User: How does a minibinder grip a site made mostly of nonpolar side chains, with a few polar groups among them? The target is the J domain of the co-chaperone protein HscB homolog from Psychromonas ingrahamii.

Target: NYFDLFSLPVIFPIDQTRLSETYRELQKQYHPDKFVMQNDSERLRAMQKSTEINDAYQTLKNSCLRAQYLLLL

Starting binder: SREKQRKLKELTRGFLEKVMAADGEPGFAESVVSLFEDLLQSLYDAGVINEKVLNDSLAFLKEEYPKYTITDLKSAFTFLTVLFRHMLRGIMNQ

Folding the sequences together gives this model.
Amino acid sequence: NYFDLFSLPVIFPIDQTRLSETYRELQKQYHPDKFVMQNDSERLRAMQKSTEINDAYQTLKNSCLRAQYLLLL
Amino acid sequence: SREKQRKLKELTRGFLEKVMAADGEPGFAESVVSLFEDLLQSLYDAGVINEKVLNDSLAFLKEEYPKYTITDLKSAFTFLTVLFRHMLRGIMNQ
């Protein structure tokens, strides 16, 4: 789930600093520019992971979206 | 079904937006209860829950509400988690 991606506990209160720091680290690791010289399959997987990280970040950062995610999990 | 899941997500999001808009206002706890009742009615009208789940969820709400002190989003979420688990279990069994 999205919390596991950021190594955060699955609860409503969230450490926003830890969330944003981990987001930056994950984006540095999976940003498409890091995979320019790799094959198409590897670049596609990196793009898919970067999208997942961004979607998860937007969900967990926003209290309403985070609450919805938790309540329907 | 995919359609029921989409409706559940959409109506739940609208409900949570209203709860968050009510946070910090007088009568917040009563607003949470009233908004959840409205959510149940909307889910019934949209075909996401049947009459049994609607009535069981309303009864459970009435039974549980006195057990909680709701003053902020954190305490509201604790309460709502219990209500949603009950309702979702009912949905799985309908």

Reply: It has to shield oily surface, here a helix and neighbouring loops, without crowding it or stranding polar groups. Every structure and binding change described here is computed, and none is confirmed by measurement. Each step compares one swap with the parent sequence, meaning the best design so far.

User: Does the F84->Y variant hold on to the target more tightly?

Reply: Seemingly not; its predicted grip loosens. F84, on binder helix 4, rests against target L71 and L72, while tyrosine keeps only L72. Binder L73 gains target F12, but binder L8 and T12 lose target L72, and binder F77 loses target L70. The added hydroxyl may suit these leucines poorly.

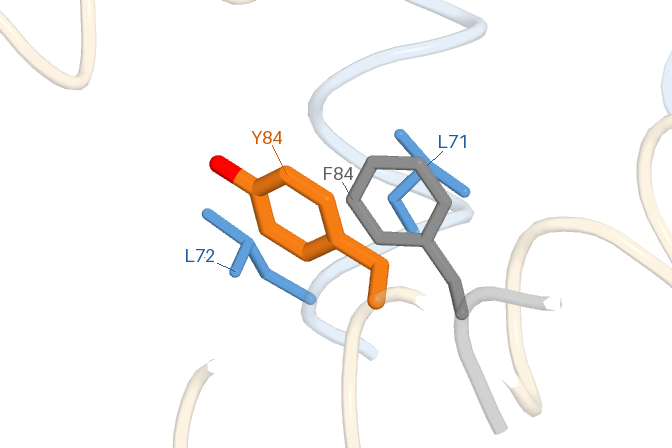
F84->Y beside target L71 and L72, with the old side chain gray, the new one orange and target residues blue. The close-ups each come from a single predicted structure, whose polar contacts are dashed; the description keeps to bonds found in a majority of the models.

User: Which better describes K9->R: a stronger binder than the parent sequence, or a weaker one?

Reply: Neither; it is predicted to bind about equally. On binder helix 1, arginine keeps lysine's backbone hydrogen bond to target Q68 but gives up the packing against target L72, apparently at little cost. K9 stays.

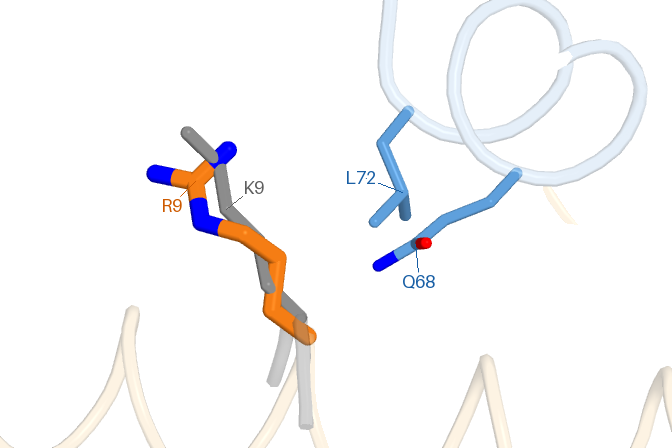
K9->R beside target Q68 and L72.

User: Does F84->W leave binding intact?

Reply: No, it is predicted to impair binding. The variant cannot be placed reliably, so its contacts are unknown. The larger double ring may fit poorly where phenylalanine meets target L71 and L72.

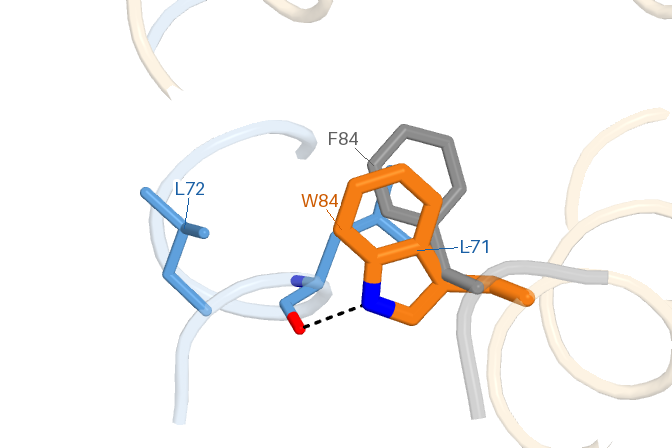
F84->W beside target L71 and L72.

User: Does T12->N give a tighter hold?

Reply: Seemingly yes; predicted binding improves, and N12 joins the parent sequence. Threonine on helix 1 lies against target L72, whereas asparagine only grazes target Q68, L71 and L72. Binder L73 gains target F12, while binder M20 loses target C64 and binder F77 loses target L70. These contacts do not explain the gain.

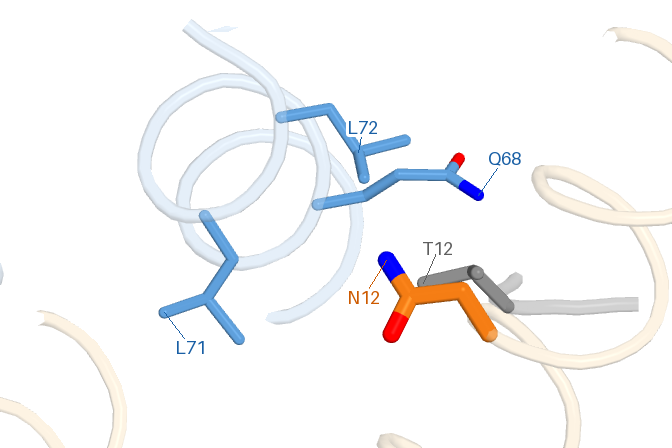
T12->N beside target Q68, L71 and L72.

User: Is L80->P a stronger binder or a weaker one?

Reply: A far weaker one, by prediction. Binder L80 only brushes target L71, yet the proline variant has no dependable placement. Proline lacks the backbone hydrogen that helical bonding needs, so it probably disrupts helix 4.

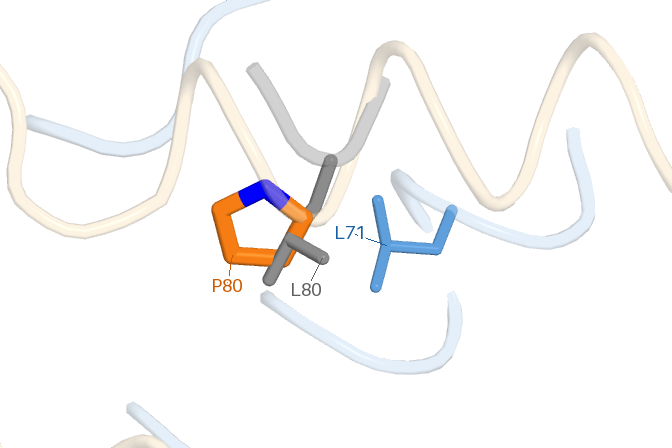
L80->P near target L71, overlaid on the parent's pose.

User: Does binding survive L8->F?

Reply: Yes, essentially untouched in the prediction. Both side chains reach from helix 1 to target L72, so the ring seems to add nothing useful. L8 stays.

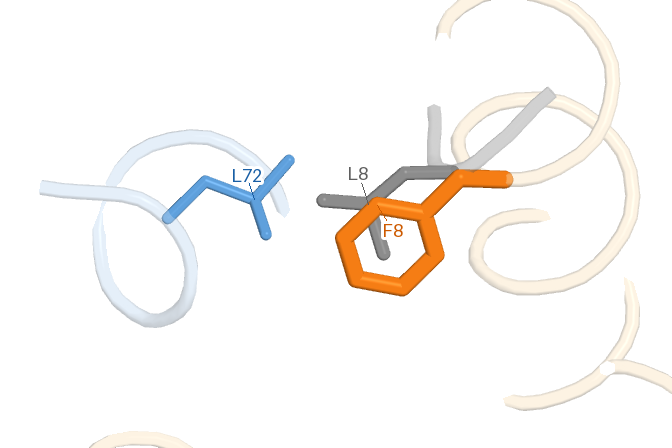
L8->F beside target L72.

User: Does the E17->W variant grip more tightly?

Reply: Seemingly not; its modelled grip loosens sharply. E17 on helix 1 scarcely reaches target C64, and with tryptophan no reliable complex emerges. So bulky a ring may crowd this edge of the interface.

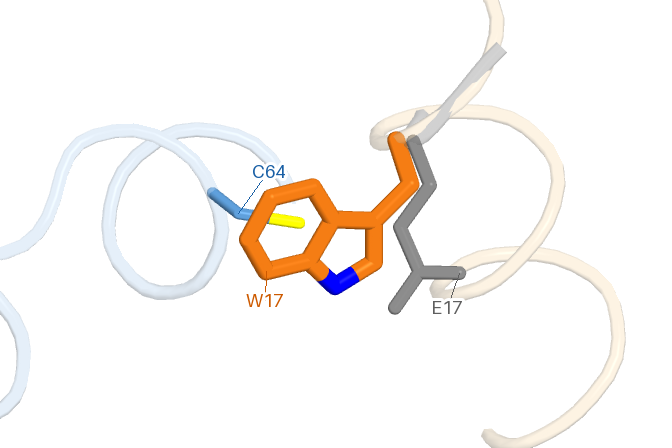
E17->W near target C64, overlaid on the parent's pose.

User: Which describes F84->L, stronger or weaker?

Reply: Far weaker, as computed, with no trustworthy bound arrangement. Leucine is nonpolar too, which suggests that covering target L71 and L72 takes more than oiliness, perhaps the reach and flat face of a ring.

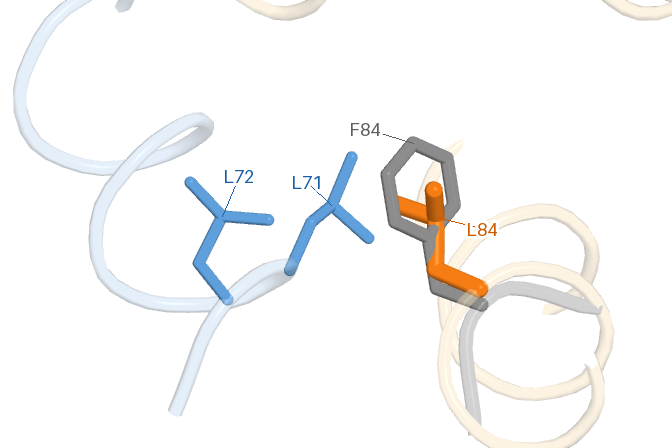
F84->L near target L71 and L72, overlaid on the parent's pose.

User: Does the binder swap L73->I leave binding intact?

Reply: No, predicted binding suffers severely. This helix 4 leucine leans on target F12, and the isoleucine variant has no clear placement. The two are the same size, so branching next to the backbone may be the trouble.

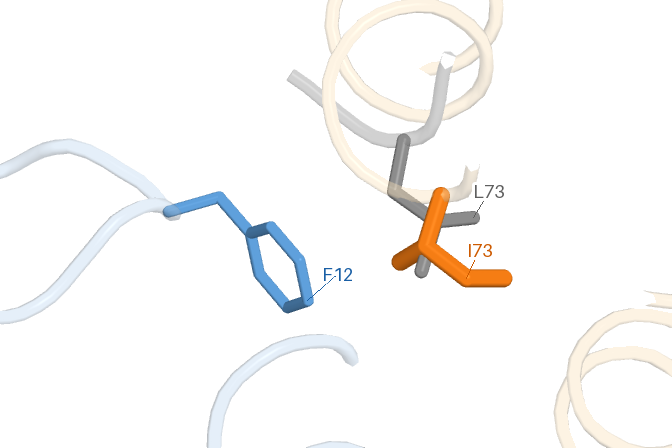
Binder L73->I beside target F12.

User: Does E17->L tighten the hold?

Reply: Seemingly not; the predicted grip stays similar. Leucine settles against target C64, which glutamate hardly reaches, and binder M20 regains that cysteine too. Added contact need not bring an advantage, and E17 stays.

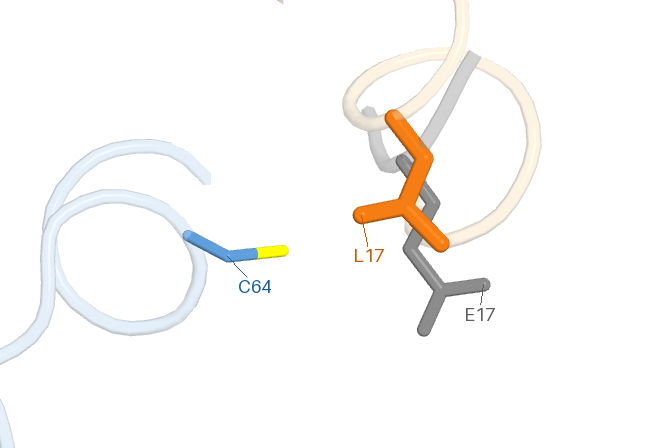
E17->L beside target C64.

User: Is M20->F stronger or weaker than the parent sequence?

Reply: A stronger binder, by prediction, so F20 is carried forward. Methionine on helix 1 touches target F12 and S63; phenylalanine keeps both and extends to target C64 and A67. Binder N12 now nestles against target L72 and binder R13 against target Q68, although binder K9 loses its hydrogen bond. The rigid ring plausibly covers this largely nonpolar patch more fully.

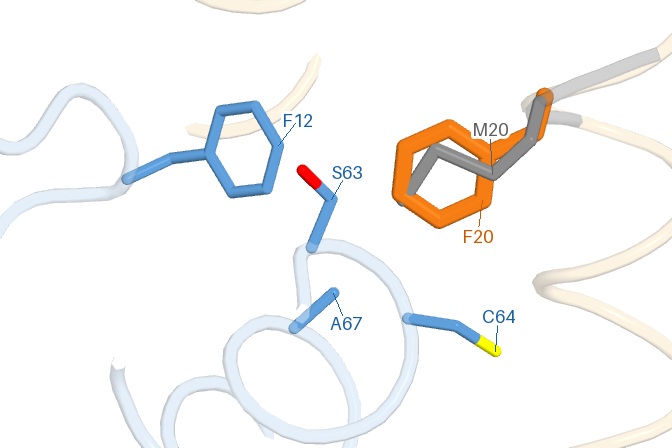
M20->F beside target F12, S63, C64 and A67.

User: Is binding preserved with F84->I?

Reply: No, it is predicted to fall steeply. Isoleucine keeps target L71 but loses L72. Binder N12 also slips off target L72, while binder K9 recovers its bond to target Q68. The shorter, branched side chain seems unable to span both leucines.

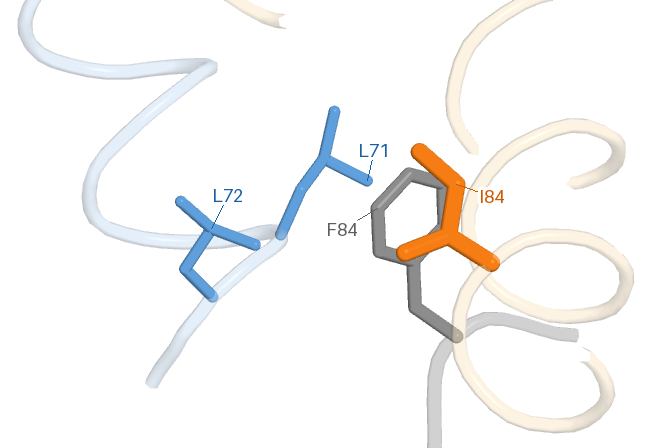
F84->I beside target L71 and L72.

User: Does the F77->S variant hold on more tightly?

Reply: Seemingly not; its expected grip is far looser. F77 on helix 4 lies against target F12, A67 and L71, and the serine variant cannot be positioned with confidence. A small polar group probably leaves this oily surface poorly covered.

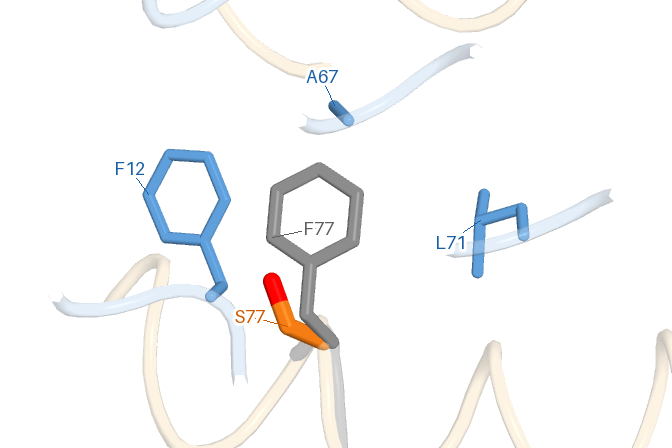
F77->S near target F12, A67 and L71, overlaid on the parent's pose.

User: With N12 and F20 in the binder, is F84->Y stronger or weaker?

Reply: Weaker again in the prediction. This time tyrosine retains both target L71 and L72, so lost contacts do not account for it. The cost of taking a hydroxyl out of water could explain both tyrosine results.

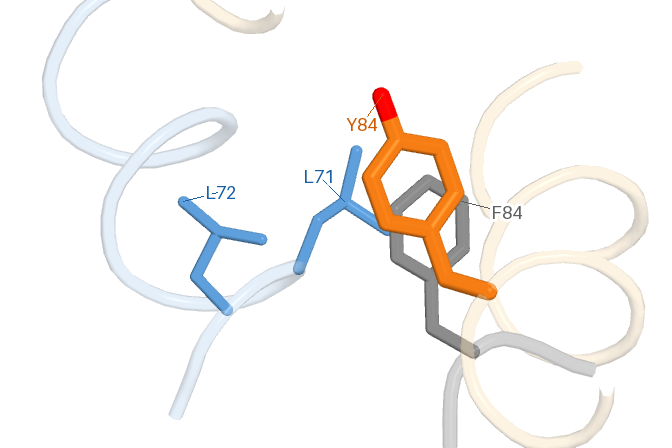
F84->Y beside target L71 and L72.

User: Does F84->L leave binding intact in this parent sequence?

Reply: No, modelled binding is again badly impaired, and no reliable arrangement emerges. The improvements on helix 1 apparently cannot make up for removing the ring from target L71 and L72.

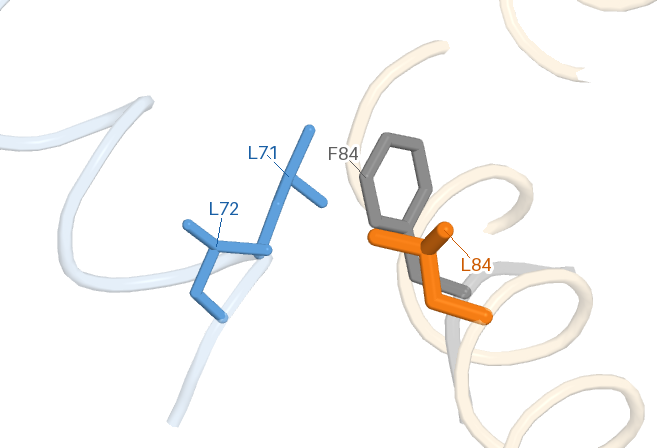
F84->L near target L71 and L72, overlaid on the parent's pose.

User: Does the binder swap L73->F give a firmer grip?

Reply: Seemingly not; the computed grip loosens. Phenylalanine keeps target F12 and adds A67, binder F77 gains target L70, and binder K9 bonds to target Q68 again. However, binder F20 loses target A67 and binder K74 loses target P13. The ring may displace its neighbours, so leucine's shape again seems the better fit.

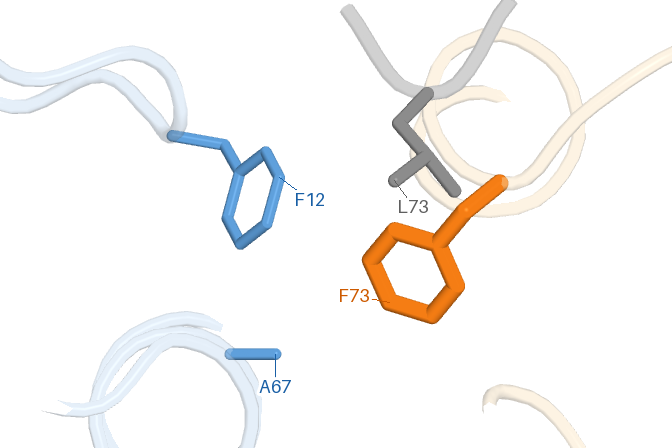
Binder L73->F beside target F12 and A67.

User: Which better describes F77->V, stronger or weaker?

Reply: A stronger binder, by prediction, and V77 enters the parent sequence. Valine keeps target F12 but gives up A67 and L71, and binder L73 leaves target F12. Meanwhile binder N12 gains a hydrogen bond to the backbone of target Q68. Perhaps a smaller side chain lets the binder settle differently, provided that, unlike serine, it is nonpolar.

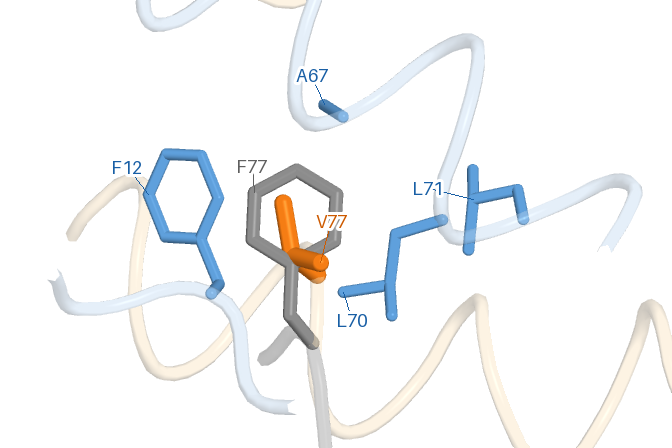
F77->V beside target F12, A67, L70 and L71.

User: Which design comes out best overall?

Reply: The one carrying T12->N + M20->F + F77->V. It is predicted to bind far better than the start, with a confidently modelled interface.

Final binder: SREKQRKLKELNRGFLEKVFAADGEPGFAESVVSLFEDLLQSLYDAGVINEKVLNDSLAFLKEEYPKYTITDLKSAVTFLTVLFRHMLRGIMNQ

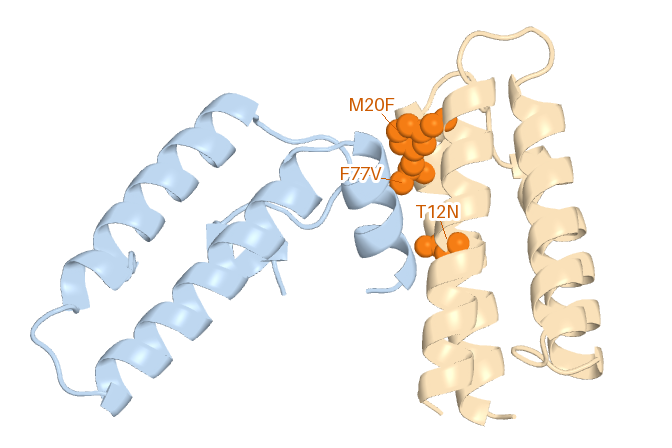
The final complex, with the target pale blue, the binder pale orange and the side chains of T12->N + M20->F + F77->V as orange spheres.

User: What does this target want from a binder?

Reply: The predictions favor a closely fitted nonpolar face built from helices 1 and 4. At one end, binder F20 covers target F12, S63, C64 and A67, with binder V77 against target F12 and binder K74 against target P13. In the middle, binder L16 lies across target A67, Q68 and L71, and binder R13 meets target Q68. At the other end, binder F84 spans target L71 and L72, flanked by binder L80, L8 and L88. Hydrogen bonds run from binder N12 to the target backbone at Q68, and from binder R85 to the target backbone at L71 and L73, though no swap tests R85.

On the binder, they favor phenylalanine at 84 and 20, asparagine at 12, a compact nonpolar side chain at 77 and leucine at 73. Positions 8, 9 and 17 tolerate some change without benefit. They disfavor proline at 80, tryptophan at 17, serine at 77, isoleucine or phenylalanine at 73, and every replacement tried at 84, especially those without a ring.